The target is a DUF3572 domain-containing protein from an unclassified Devosia.

Target sequence: MALKATLPTLEELADICLNHLAQDPEQLADFMSIAGLSADRLRAAVGTRSFALGLLDYVVQSEALLLAICQSSSLKPETIMRVWAKHNPAG

Starting binder: SPSNYTDEELDEILDEYEEEFPDIVEDYLRKHRGEGTAEVILVEGLFIVYKKAPEESKRTIMKNILRYIL

Modelled complex:
């Protein structure tokens, strides 16, 4: 459909990914550990650009997680990769 | 460690206690936050996401939290 030709915003993708991780608590725990996030830091970070980029980086580096999110949210992996690349200078 | 409650058992608990669920979690966190364990940090993280989650996702997150505090 035409709506899927438009890239989601960074914030929209971060919310989708975060909601998915909360439905698999071990995955959320792994992300928080790797990102060095306590609960206080998570509360302060949610909604920031830096957090969204870190979350997408975590997702794109895990093929199984990327595919699971794409399947549950009707997104193509290419779409997530394009948003991540658009907002993430070559690194 | 998460409990061994079945999904159906967790639904029964939520059917009885859903209105009280936020207070139950806050009470758990008040009692355990000082421990600094990965499990307590995870429960607090799940609760943060629960509060902003879309309504259709909230019940699954509630059950995930219950597995750790029961």
């Amino acid at each position: 459909m035409a709506l899927k030709a438009t890239l989601p915003t960074l914030e929209e993708l971060a919310d989708i990914c975060l909601n998915h991780l909360a439905q698999d608590p071990e995955q959320l725990a792994d992300f928080m550990s790797i990102a060095g996030l306590s609960a206080d830091r998570l509360r302060a970070a949610v909604g920031t650009r830096s957090f969204a980029l870190g979350l997408l980086d975590y997702v794109v580096q895990s093929e199984a997680l990327l595919l699971a999110i794409c399947q549950s949210s009707s997104l193509k992996p290419e779409t997530i990769m394009r948003v991540w690349a658009k907002h993430n200078p070559a690194g | 460690s998460p409990s061994n409650y079945t999904d159906e058992e967790l639904d029964e608990i939520l059917d009885e206690y859903e209105e009280e669920f936020p207070d139950i979690v806050e009470d758990y966190l008040r009692k355990h936050r000082g421990e600094g364990t990965a499990e307590v940090i995870l429960v607090e993280g799940l609760f943060i996401v629960y509060k902003k989650a879309p309504e259709e996702s909230k019940r699954t997150i509630m059950k995930n939290i219950l597995r750790y505090i029961l």

All structures here are predicted, and every outcome is computed from those models rather than measured.

Trial 1 combines E44Y, V49K and A53E, and ranks far below the starting design, with no reliable placement on the target. The swaps remove binder Glu44's salt bridge to target Arg43 and put a charge where binder Val49 meets the nonpolar target residues Leu18 and Ala22. Either could be costly, and the acid at binder position 53, near target Asn19, may contribute too.

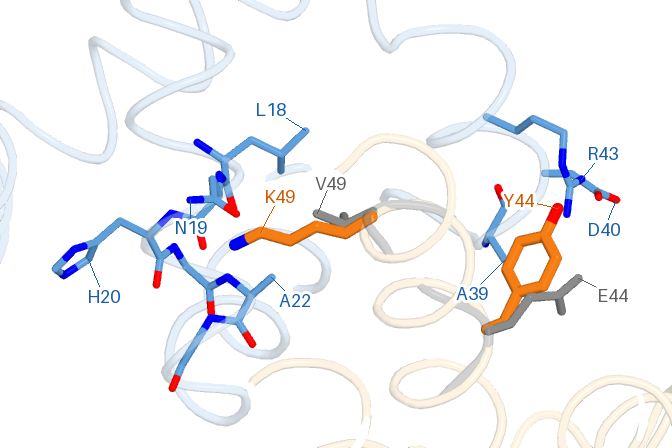
E44Y and V49K are laid onto the earlier pose near target Leu18, Ala22, Asp40 and Arg43, with old side chains gray, new ones orange and target residues blue. In every panel, a dashed line is a polar contact in that particular model; some don't hold up in repeat predictions, and the text doesn't count them.

Trial 2, with L42F, K52E and A53V, also ranks far worse and cannot be docked with confidence. In the starting design, binder Leu42 rests against target Pro25, Leu28 and Ala29, while binder Lys52 pairs with target Asp15. Glutamate would turn that attraction into repulsion, though the charge reversal cannot be separated from the added bulk at 42 and 53.

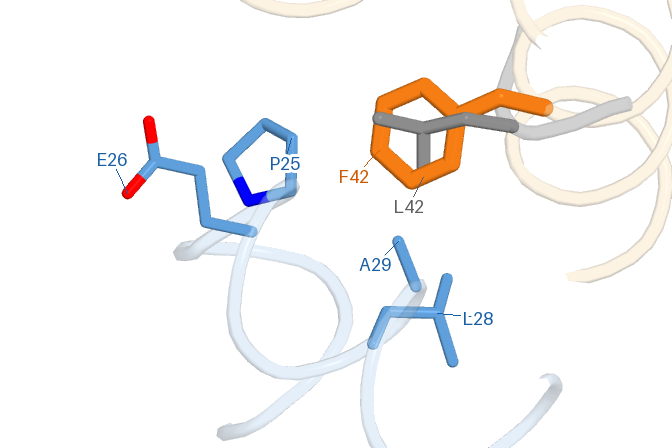
L42F is shown with target Pro25, Leu28 and Ala29.

N64R, alone in trial 3, is predicted to impair binding severely. Asn64, on the binder's third helix, hydrogen-bonds to the backbone of target Ala22 and Gln23 and lies against target Pro25. The variant's pose is uncertain, but a short amide suits such close backbone contact, and arginine is probably too long to reproduce it.

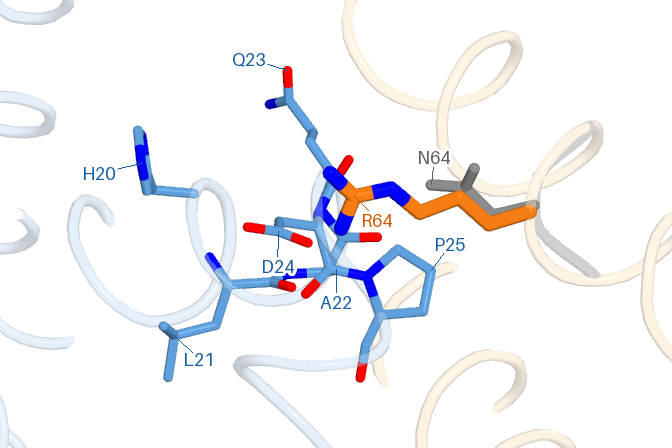
N64R is overlaid on the earlier pose beside target Ala22, Gln23 and Pro25.

Trial 4 makes the swap L46F and ranks lower. The phenylalanine, on the binder's second helix, touches target Ala22, Pro25 and Leu28 just as leucine does, but binder Leu42 and Tyr68 both lose contact with Pro25. The ring seems to take up room at its neighbors' expense.

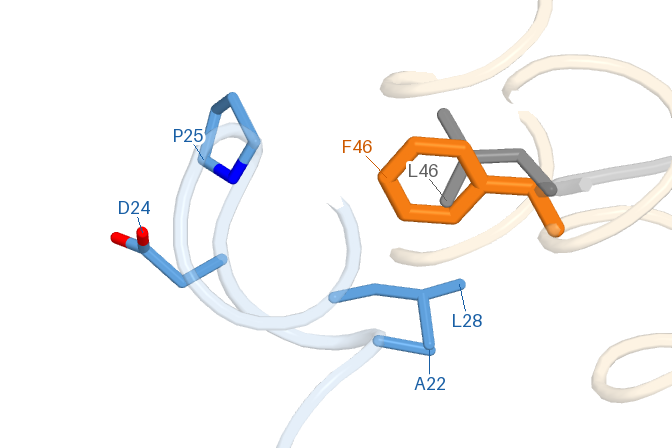
L46F appears with target Ala22, Pro25 and Leu28.

In trial 5, G45F with K52P underperforms in silico. Where binder Gly45 only grazes the target, phenylalanine reaches target Leu18, Leu28, Phe31, Met32, Leu42, Val46 and Phe51, and binder Ile41 gains contact with Met32. However, binder Glu44 leaves target Ala39, and proline at 52 gives up both the salt bridge to target Asp15 and the contact with target Val46. Proline may also distort the helix, so its cost could be masking a useful ring at 45.

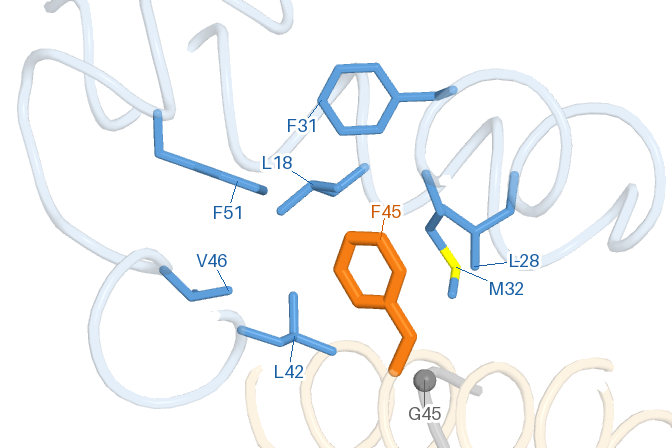
G45F is drawn among target Leu18, Leu28, Phe31, Met32, Leu42, Val46 and Phe51.

Trial 6 brings together I41L, L42S and A53P, and ranks much lower, without a trustworthy model of the complex. Binder Ile41 and Ala53 have only marginal contacts to lose. The likelier culprit is serine at 42, too small and polar to cover target Pro25, Leu28 and Ala29, although this trial does not isolate it.

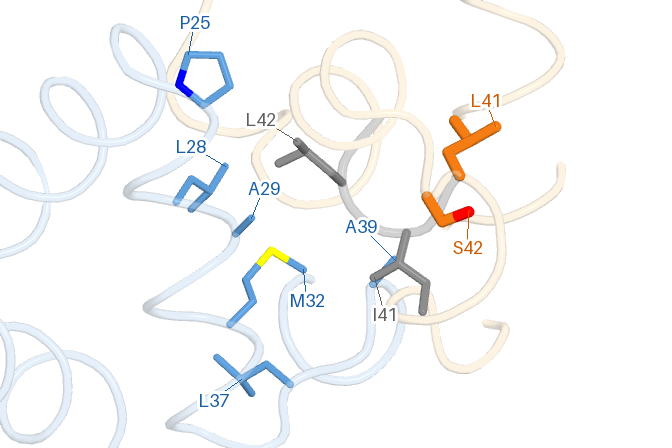
I41L and L42S are set on the earlier pose near target Pro25, Leu28, Ala29, Met32 and Ala39.

Trial 7 tests L42Q by itself, and the swap is predicted to be very harmful. No convincing pose emerges. Glutamine is close to leucine in size but ends in a polar amide, which suggests that the patch formed by target Pro25, Leu28 and Ala29 needs a nonpolar partner.

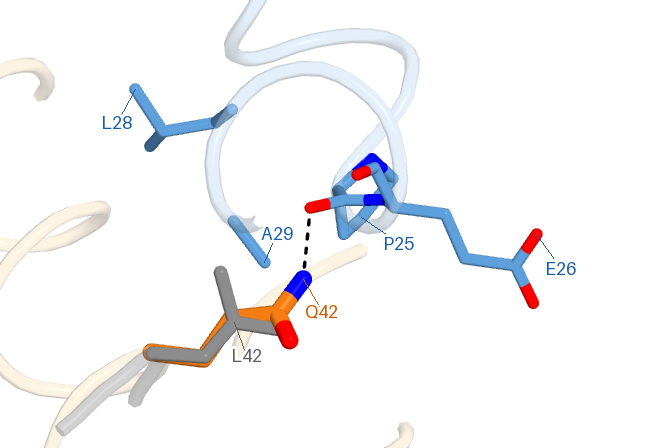
L42Q is shown beside target Pro25, Leu28 and Ala29.

With E44I, T60N and N64S, trial 8 ranks far worse and leaves the binder's placement unresolved. Isoleucine cannot form a salt bridge with target Arg43, asparagine alters the binder's contact with target Gln23, and serine may be too short for the backbone hydrogen bonds of binder Asn64. Any of these could explain the drop.

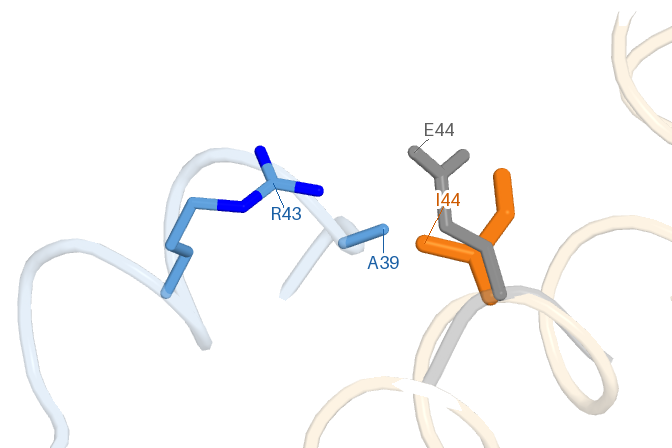
E44I is superimposed on the earlier pose next to target Ala39 and Arg43.

Trial 9 introduces G45A, which outperforms the starting design in silico. Glycine at this binder position only brushes target Leu28, Met32 and Leu42, whereas alanine's methyl group settles against Met32. Alanine also favors a helix more than glycine does, so both packing and stability may benefit. This variant becomes the best design so far, and Ala45 is carried forward.

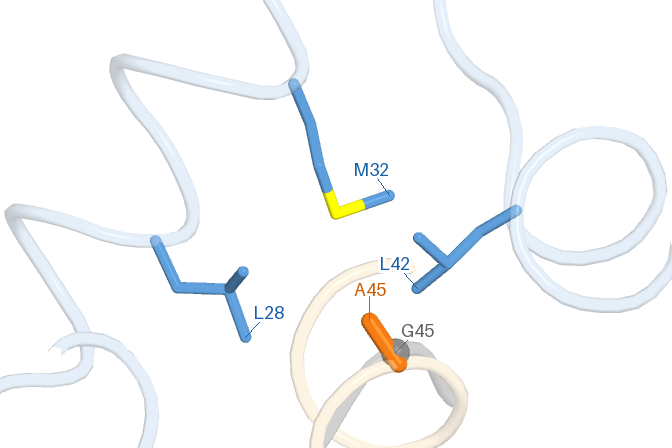
G45A is pictured with target Leu28, Met32 and Leu42.

Trial 10 adds V49Y and T60H, and ranks far below the best design so far, with no dependable pose. Binder Val49 sits against target Leu18 and Ala22, and binder Thr60 against target Gln23. Both replacements are larger rings that may crowd the target's helix, but their effects cannot be told apart.

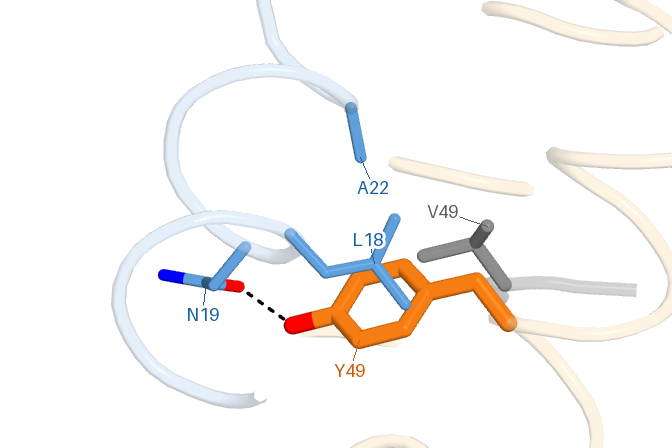
V49Y is shown near target Leu18, Asn19 and Ala22.

I41L and N64D, paired in trial 11, are predicted to impair binding greatly, and the docking is again uncertain. Binder Ile41 makes only glancing contact with target Met32 and Ala39, so suspicion falls on position 64. Aspartate has asparagine's shape but cannot donate a side-chain hydrogen bond to a backbone carbonyl, and it brings a negative charge near target Asp24.

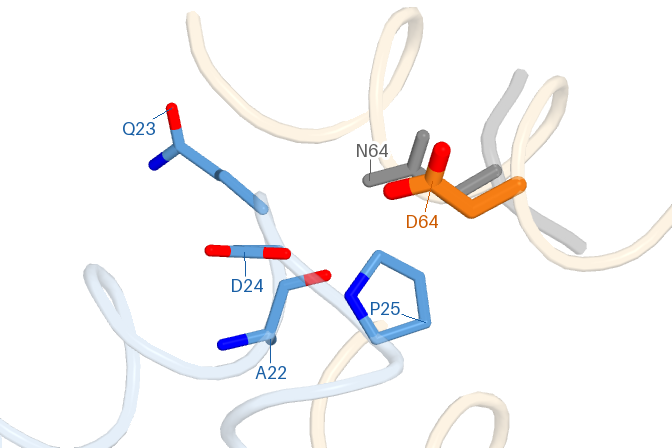
N64D is drawn with target Ala22, Gln23, Asp24 and Pro25.

Trial 12 combines E44D, V49L and Y68L, and ranks higher. Binder Asp44 keeps the salt bridge to target Arg43 and the contact with target Ala39, while no longer sitting close to the like charge of target Asp40. Binder Leu49 retains target Leu18 and Ala22 and extends to Leu28. These changes plausibly outweigh the losses: binder Leu68 lacks tyrosine's contact with target Pro25, and binder Asn64 drops its hydrogen bond to target Ala22. No swap can be credited alone, and all three join Ala45 in the best design so far.

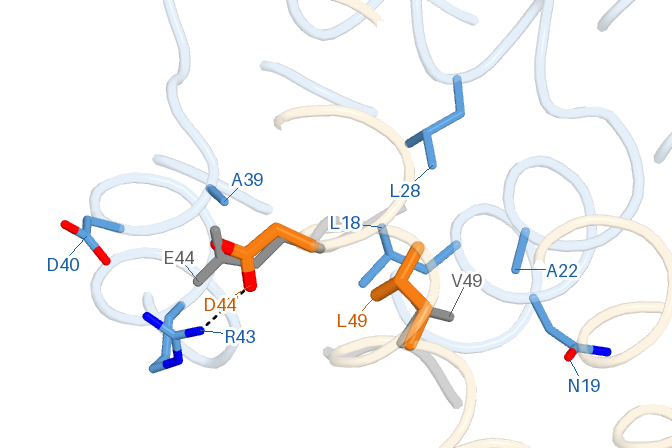
V49L and E44D appear with target Leu18, Ala22, Leu28, Ala39, Asp40 and Arg43.

In trial 13, A45Q, T60E and N64E together rank far lower and yield no credible complex. Glutamine puts a polar group where binder Ala45 meets target Met32. The glutamates add negative charge around target Gln23 and Asp24, and the one at 64 removes the binder's amide donor. Each is a plausible liability.

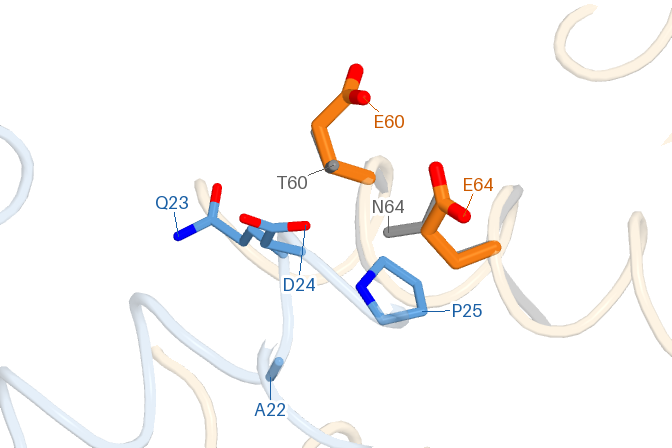
N64E and T60E are placed on the earlier pose by target Ala22, Gln23, Asp24 and Pro25.

Trial 14, with L49M and A53L, underperforms badly in silico. Binder Met49 keeps leucine's contacts with target Leu18, Ala22 and Leu28, and Leu53, in the binder's loop, reaches target Asp15 and Asn19. Elsewhere, binder Ile48 gains target Leu42 and binder Asn64 regains its bond to target Ala22, while binder Leu42 loses target Ala29 and binder Pro54 loses target Asn19. A greasy side chain against polar residues may be unfavorable, but the contacts do not explain so large a fall.

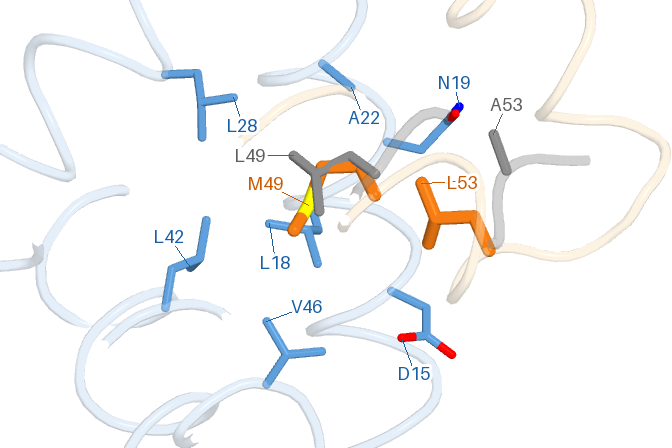
L49M and A53L are shown with target Asp15, Leu18, Asn19, Ala22 and Leu28.

Trial 15 pairs L42F with K52M and ranks far worse. Binder Phe42 still covers target Pro25, Leu28 and Ala29, but binder Leu46 loses Pro25, echoing the apparent crowding in trial 4. Binder Met52 stays against target Val46 yet cannot form the salt bridge to target Asp15. Either the ring or the missing charge could be responsible.

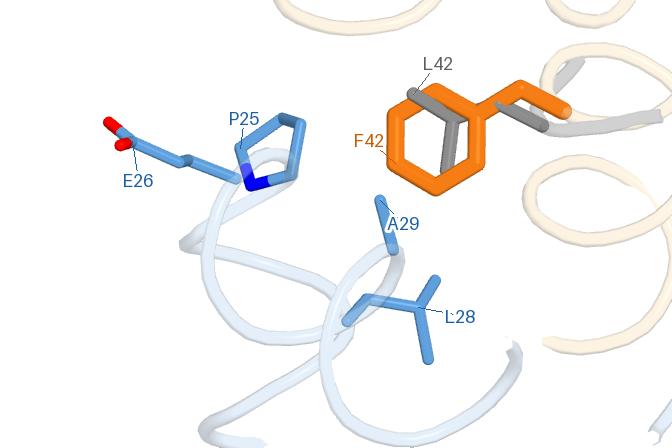
L42F is viewed against target Pro25, Leu28 and Ala29.

The swaps in trial 16, D44T and L46Y, are predicted to be strongly harmful, leaving the pose in doubt. Threonine removes the binder's charge opposite target Arg43. Tyrosine brings a ring and a hydroxyl to target Ala22, Pro25 and Leu28, where phenylalanine alone already ranks below leucine.

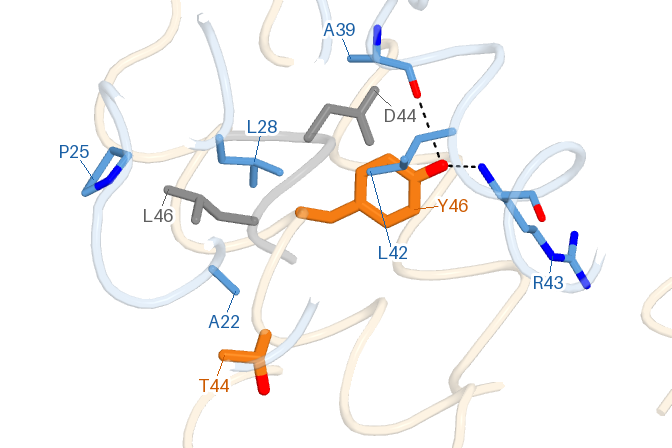
L46Y and D44T are drawn with target Ala22, Pro25, Leu28, Ala39 and Arg43.

Trial 17 makes I41E and I48F, and ranks better. Binder Glu41 hydrogen-bonds to the backbone of target Ala39, which isoleucine only skims. Binder Phe48 trades Ala39 for target Val46 and stays against target Arg43, whose long side chain suits an aromatic face. Binder Ser57 gains a hydrogen bond to target Gln23, and binder Asn64 recovers its bond to target Ala22. These gains seem to offset binder Lys52 leaving Val46 and binder Asp44 moving close to target Asp40 again. Both swaps are kept, and the credit belongs to the pair.

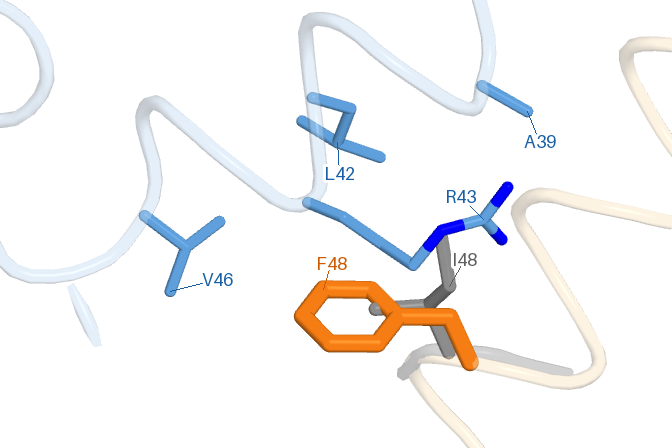
I48F is shown with target Ala39, Leu42, Arg43 and Val46.

The best design overall carries I41E, E44D, G45A, I48F, V49L and Y68L. It ranks far above the start, and its interface is predicted with confidence.

Final binder: SPSNYTDEELDEILDEYEEEFPDIVEDYLRKHRGEGTAEVELVDALFFLYKKAPEESKRTIMKNILRLIL

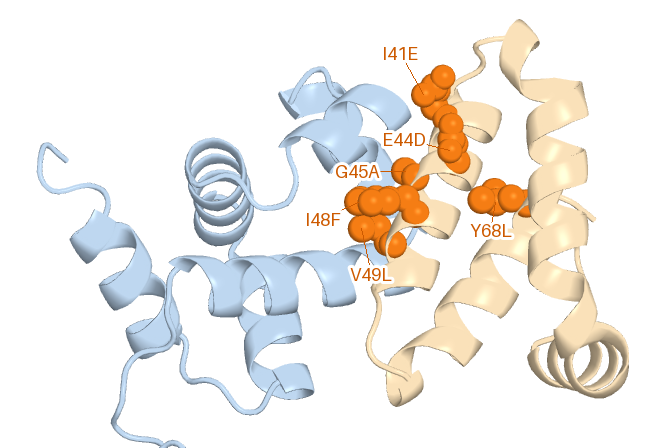
The whole final complex has the target in pale blue and the binder in pale orange, with side chains that differ from the start as orange spheres.

The predictions favor a binder whose second helix lays aliphatic side chains over target Leu18, Ala22, Pro25, Leu28, Ala29 and Met32: leucine at binder positions 42, 46 and 49, and alanine at 45. Single swaps support leucine over glutamine at 42, leucine over phenylalanine at 46, and alanine over glycine at 45. Whether a ring could help at 45 remains open.

Around that core, the models favor an acid at binder 44 for target Arg43, lysine at 52 for target Asp15, glutamate at 41 for the backbone of target Ala39, and phenylalanine at 48 against target Arg43 and Val46, though all of this rests on combined swaps. On the binder's third helix, Ser57 and Thr60 meet target Gln23, and position 64 appears to need asparagine's short amide for the backbone of target Ala22 and Gln23. Binder Tyr68 seems dispensable.

The predictions argue against polar groups in the core, rings at binder 42 or 46, losing either salt bridge, and replacing Asn64. Every variant that changes binder Ala53 also ranks far lower, though always alongside other swaps.